Scientist: This site mixes greasy side chains with charged ones and a strand whose backbone offers hydrogen bonds. How does one small protein satisfy all three? The target is a bacterial glycoside hydrolase family 65 C-terminal domain-containing protein.

Its sequence is: MKIRKKTFYGRGDHYNHSGYADLIITGLAGLRPRADNTVEVNPLAPARWDWFCLDNIPYHGKILTIVWDKAGTKFAKGKGLRLFSGSKEIAASASLARITGALV

The starting 91-residue minibinder is: GPEFIDLRIPVPPNKTVNITKDDNGIHAEIVDDDDDDDDDDVIVVPADSELRDLDDDEYLLRLTVVEISYDEETGTLSIKLNRVYVKVLRQ

This is the structural model for those sequences.
Amino acid sequence: MKIRKKTFYGRGDHYNHSGYADLIITGLAGLRPRADNTVEVNPLAPARWDWFCLDNIPYHGKILTIVWDKAGTKFAKGKGLRLFSGSKEIAASASLARITGALV
Amino acid sequence: GPEFIDLRIPVPPNKTVNITKDDNGIHAEIVDDDDDDDDDDVIVVPADSELRDLDDDEYLLRLTVVEISYDEETGTLSIKLNRVYVKVLRQ
Repeated sequence: MKIRKKTFYGRGDHYNHSGYADLIITGLAGLRPRADNTVEVNPLAPARWDWFCLDNIPYHGKILTIVWDKAGTKFAKGKGLRLFSGSKEIAASASLARITGALV
Repeated sequence: GPEFIDLRIPVPPNKTVNITKDDNGIHAEIVDDDDDDDDDDVIVVPADSELRDLDDDEYLLRLTVVEISYDEETGTLSIKLNRVYVKVLRQ
């Protein structure tokens, strides 16, 4: 196995055909820490991805889930981009865009 | 409560996923089946990823990869991360 170790993170590698070259858990999901009661998510996932999910994220003493599901058929959590605090949906968008919601 | 942070992401159907484990952690490599060259597009989930919680200035959430699995039928690469709170040394 050959690995280009010094280029794993932050590198804009165009070798991969799946769009995983710049995968960063926080960057992909785009959770942005804030001091106020607003939860902000601005995903950097490629627009061609039909879905992704980042589940069970601790944030300010709550648990967040971020779901992108273009057709709504992958995760049974609704169509589009959705942000949950526990079981409660606090923000949503039809497109992969910046969203904000009140932390509950 | 939840036991792991779960990341689920899609892999195109014509790619091969290689999962390896070494002293630096668990890694996933996605390679093109159409070409046997050595130019690999390697995706590595960081063993020590950190997510700062602003209301918790004394601690960072350190993410440790504990499992990577691939479901070829659904094209789903699943990554389970253990949550470890690490005290921030502030001076």

Colleague: Every structure and outcome here comes from computation, not from measurement. Initially, the binder's first strand pairs with target C53 and D55, laying side chains against target W49, W51, L54 and P58. Each variant is compared with the template, the best design so far.

Scientist: What do P10E in that strand and E29Q in strand 3 do?

Colleague: The modelled interaction gets much weaker, with no reliable placement of the binder. P10 rests against target W49 and W51, which probably suit its nonpolar ring better than a charge. E29 has no stable contact to lose.

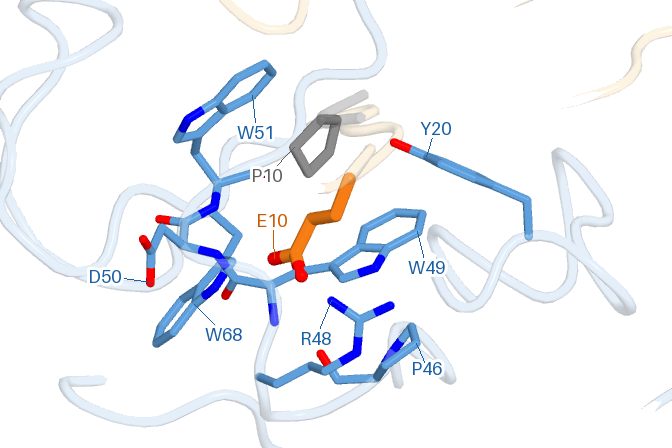
P10E overlaid on the earlier pose near target W49 and W51, with the old side chain gray, the new orange and target residues blue. Only one of the repeated predictions is pictured each time, with dashes for its possible hydrogen bonds; the text counts only contacts that most of the models share.

Scientist: And D6N in strand 1, with I43L in strand 4?

Colleague: This is expected to be a stronger binder, and becomes the template. N6 keeps the backbone pairing with target D55 and adds hydrogen bonds to it, plausibly because an amide can donate where two acids would repel. L43 only grazes target I3, though its share is unresolved.

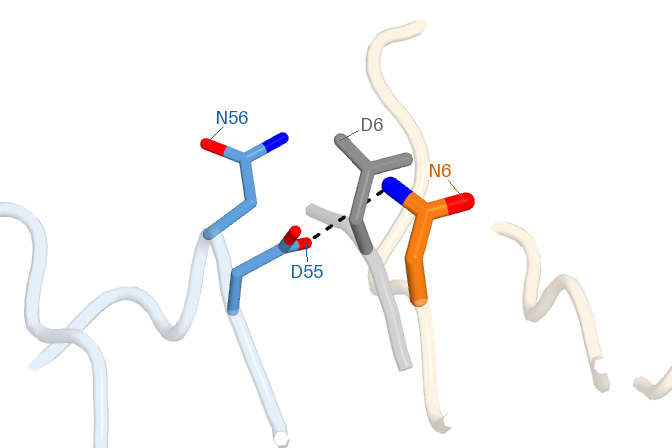
D6N beside target D55 and N56.

Scientist: What about I5D, V44K and D48E, all in strands?

Colleague: They are predicted to be very harmful, leaving the binding geometry uncertain. I5 covers target L54 and P58, where burying aspartate is probably costly. V44 and D48 have little or no contact beforehand.

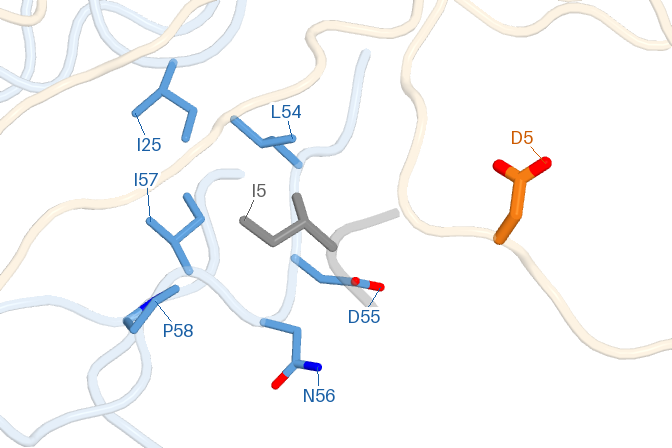
I5D overlaid on the earlier pose near target L54 and P58.

Scientist: Suppose I9V in strand 1 accompanies the loop substitutions D53G and D55V?

Colleague: The modelled interaction gets stronger, so all three carry forward. V9 still meets target W49, G53 skims the surface, and V55 gives up a hydrogen bond to target H60. The binder shifts to gain contacts with target M1, R4 and F8, which may explain more than the local changes do.

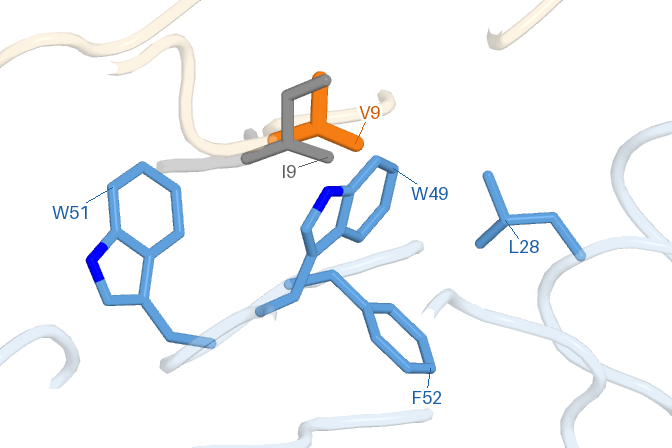
I9V among target L28, W49, W51 and F52.

Scientist: What if N6D and V55D restore two acids, alongside S49L in strand 5?

Colleague: That is expected to be a much weaker binder. D6 retains only backbone pairing with target D55, consistent with the amide mattering. Binder D55 loses touch with target H60, and contacts with target F8 and R48 go, although L49 settles against target A21.

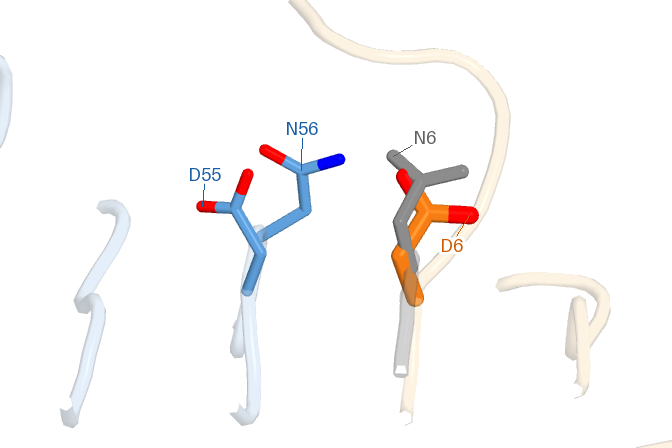
N6D beside target D55 and N56.

Scientist: How about N24D and L54R in loops, with V31S in strand 3?

Colleague: Together they are predicted to be harmful. Binder L54 lies against target I25, P33 and Y59 and pairs with the backbone of target H60. Arginine keeps only the P33 contact, suggesting that this patch prefers a hydrophobic residue. The other two positions make marginal contact at most.

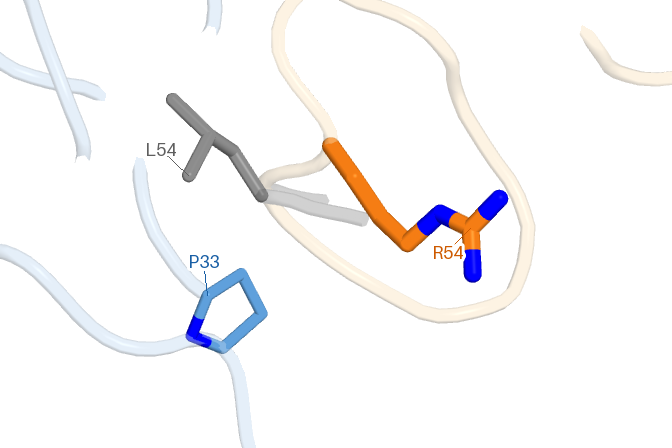
L54R near target P33, with the old binder overlaid on the new pose.

Scientist: And D41G in a loop, plus Y70E in strand 6?

Colleague: The modelled interaction gets far weaker, and no dependable arrangement emerges. In the template, D41 forms a salt bridge with target R48 and Y70 leans on target M1. Either loss could matter.

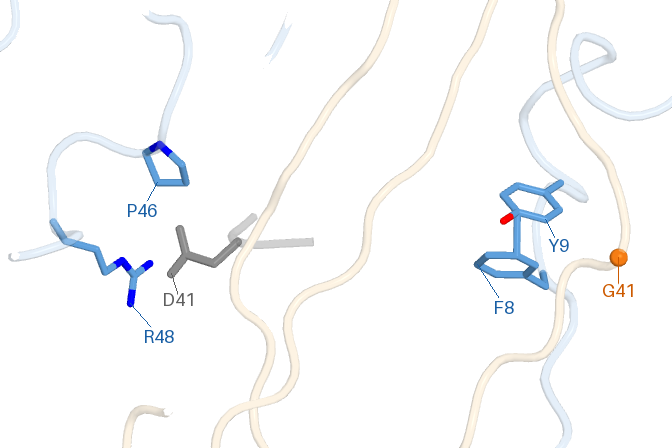
D41G overlaid on the earlier pose near target P46 and R48.

Scientist: What happens with H27V, D41Q and, in strand 5, E50Y?

Colleague: They are predicted to be harmless but no help, so the template stays. Q41 touches target R48 without the salt bridge, V27 leaves target F8, and Y50 loses backbone bonds to target Y20 and D22. The contacts don't explain why these losses are tolerated.

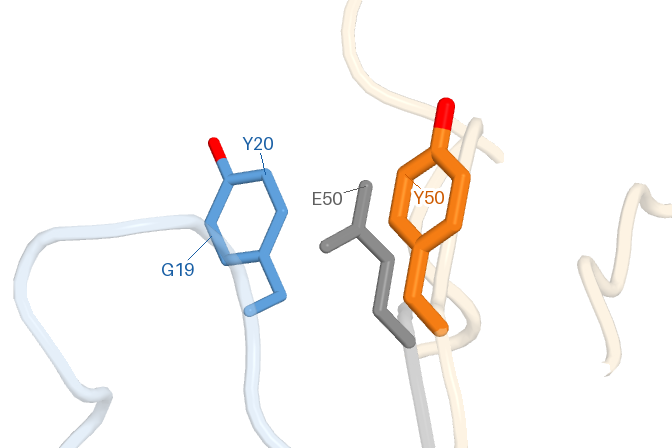
E50Y beside target G19 and Y20.

Scientist: What of the strand substitutions L43V, Y70D and L77H?

Colleague: A much weaker binder is expected, with no trustworthy pose. L43 sits against target L28, while Y70 and L77 share target M1. Shrinking one and making the others more polar probably erodes that hydrophobic packing.

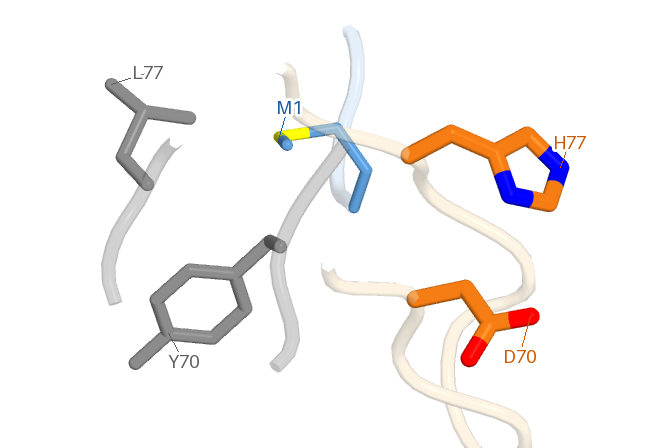
Y70D and L77H overlaid on the earlier pose near target M1.

Scientist: How does I5Y fare with D41Q and V55Y?

Colleague: The combination is predicted to be very harmful. Y5 reaches beyond target L54 to I25, I57 and P58, but the binder moves, N6 loses a hydrogen bond to target D55, and positions 41 and 55 disengage. The bulky ring may displace the strand.

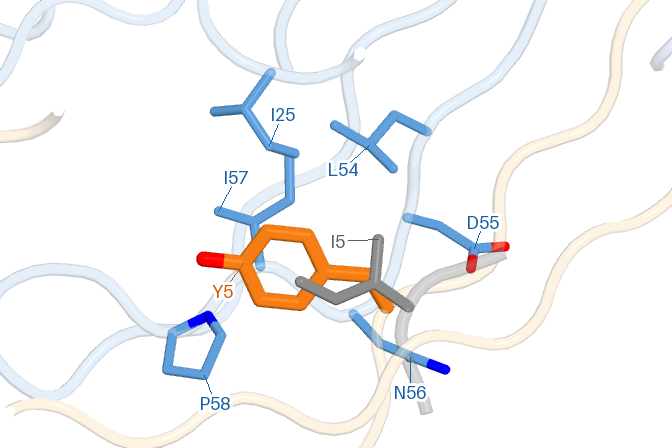
I5Y among target I25, L54, I57 and P58.

Scientist: And D40A in a loop, with R83K in strand 7?

Colleague: The modelled interaction is essentially unchanged, and neither is kept. Lysine preserves the contact with target P58 while dropping a hydrogen bond to target N56, so that bond looks dispensable. A40 loses only a glancing contact with target R48.

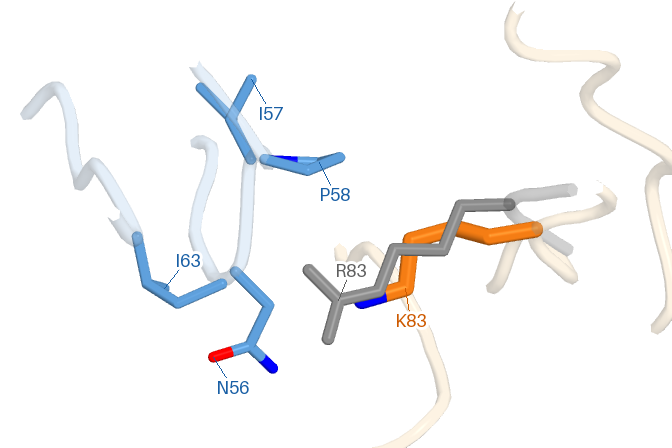
R83K beside target N56 and P58.

Scientist: What about F4I, L43F and L63F, all hydrophobic exchanges in strands?

Colleague: This variant is expected to be a weaker binder. The three keep their respective target partners, N56, L28 and I25, but contacts with target M1 and R4 disappear. Perhaps accommodating the larger rings moves the binder.

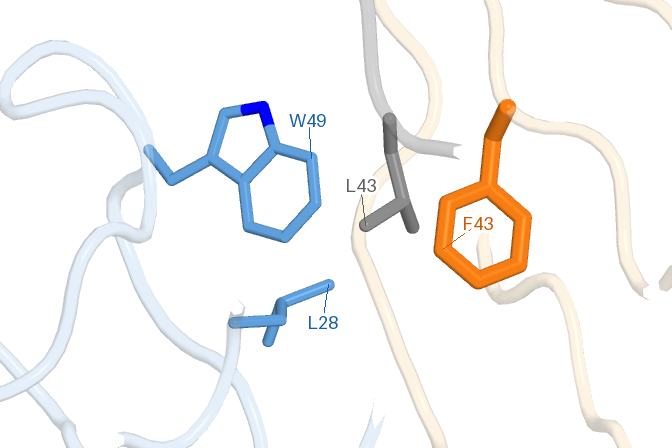
L43F near target L28 and W49.

Scientist: Then P12L and D40E in loops, with S49Q?

Colleague: These are predicted to be helpful, giving a new template. Where proline has no lasting contact, L12 lies against target R48 and W49, plausibly extending the first strand's hydrophobic grip. E40 is free of the target and Q49 brushes target D22, L23 and I24, but no substitution is tested alone.

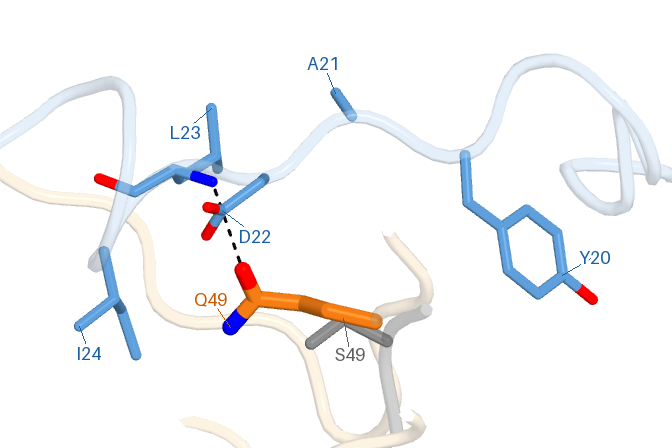
S49Q near target residues Y20 through I24.

Scientist: What do two alanines do, L7A in strand 1 and E29A?

Colleague: The modelled interaction becomes much weaker, and the binder cannot be placed reliably. L7 nestles among target I24, L28 and L54, and E29 by now hydrogen-bonds to target Y9. A methyl group is probably too short for the first role and cannot fill the second.

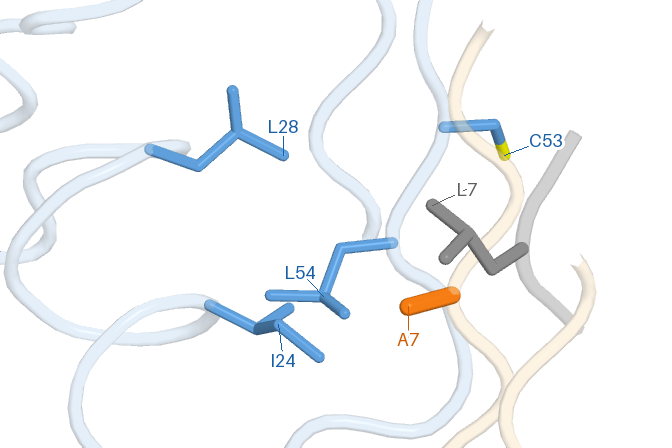
L7A among target I24, L28 and L54.

Scientist: And I5M, with the loop substitutions D37E and R52P?

Colleague: They are predicted to be harmful. M5 touches more of the target, including I25 and I57, yet L7 slips off target L28 and L12 off target W49. As with tyrosine, extra reach may disturb neighbouring packing. Neither new loop residue engages the target.

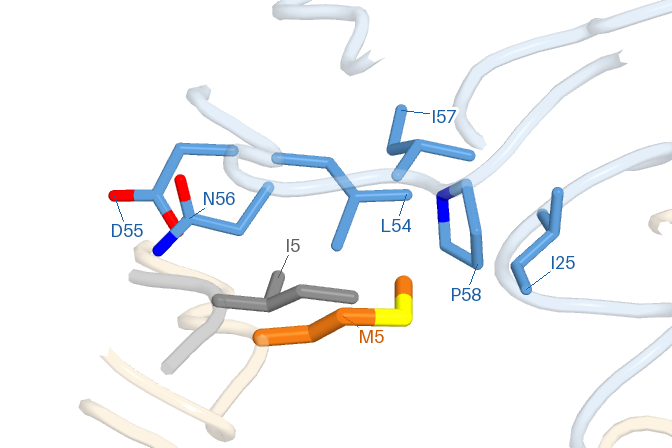
I5M among target I25, L54, N56 and I57.

Scientist: How about E29D, L51G and R83Y, across three strands?

Colleague: A weaker binder is expected. The shorter D29 loses target Y9, and G51 gives up leucine's packing against target I25. Y83 still meets target P58, so the other two seem likelier causes.

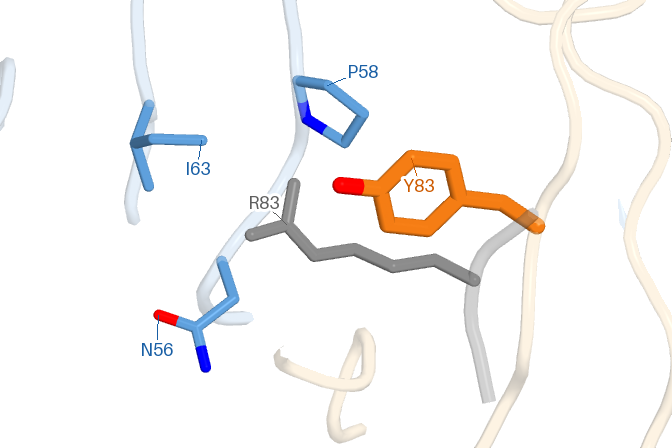
R83Y near target N56, P58 and I63.

Scientist: What follows from V11I in a loop, V17D in strand 2 and Y70S?

Colleague: The modelled interaction gets much weaker. D17 gains a salt bridge to target R48, but S70 abandons target M1 and I3, and N6 loses a hydrogen bond to target D55. Those losses may outweigh the charge pair. Position 11 remains outside the interface.

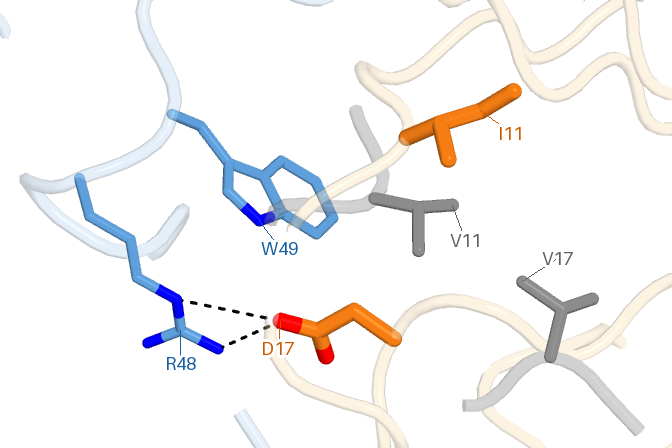
V17D and V11I near target R48 and W49, with the old binder overlaid on the new pose.

Scientist: And R8M in strand 1, with V17F and N18Y in strand 2?

Colleague: That set is predicted to be very harmful, yielding no convincing complex. R8 pairs with target C53, lies against target F75 and forms a salt bridge with target D55. Methionine cannot supply that charge, though two new rings at lightly contacting positions could also interfere.

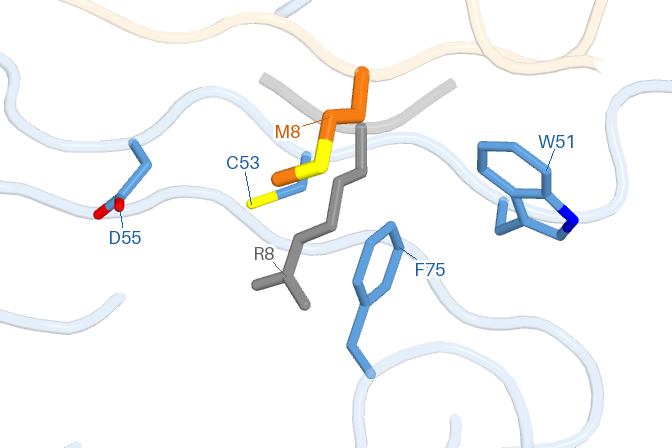
R8M near target C53, D55 and F75.

Scientist: Which design comes out best overall?

Colleague: The one carrying D6N, I9V, P12L, D40E, I43L, S49Q, D53G and D55V. It has a confidently modelled interface and is expected to be a much stronger binder than the start.

Its sequence is: GPEFINLRVPVLPNKTVNITKDDNGIHAEIVDDDDDDDDEDVLVVPADQELRGLVDDEYLLRLTVVEISYDEETGTLSIKLNRVYVKVLRQ

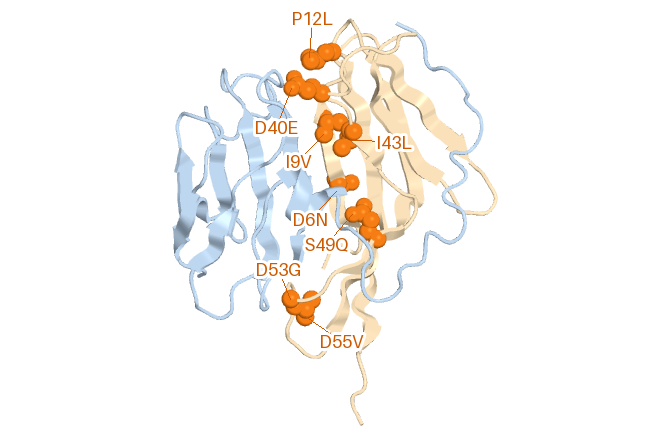
The final complex, with the target pale blue, the binder pale orange and side chains that differ from the start as orange spheres.

Scientist: So what does this target want from a binder?

Colleague: The predictions favor a strand paired with target C53 and D55, presenting an amide at binder position 6 and a positive charge at 8 to that aspartate. They favor aliphatic I5 and L7 against target L54, and nonpolar V9, P10 and L12 around target W49. Further out, they favor leucines at 51 and 54 on target I25, tyrosine at 70 over target M1 and I3, and a hydrogen-bonding side chain at 29 long enough to reach target Y9.

They disfavor charges on those hydrophobic patches, an acid facing target D55, truncated packing residues, and extra bulk at position 5, even when it adds contacts. Because the substitutions come in groups, each single-position preference remains an inference.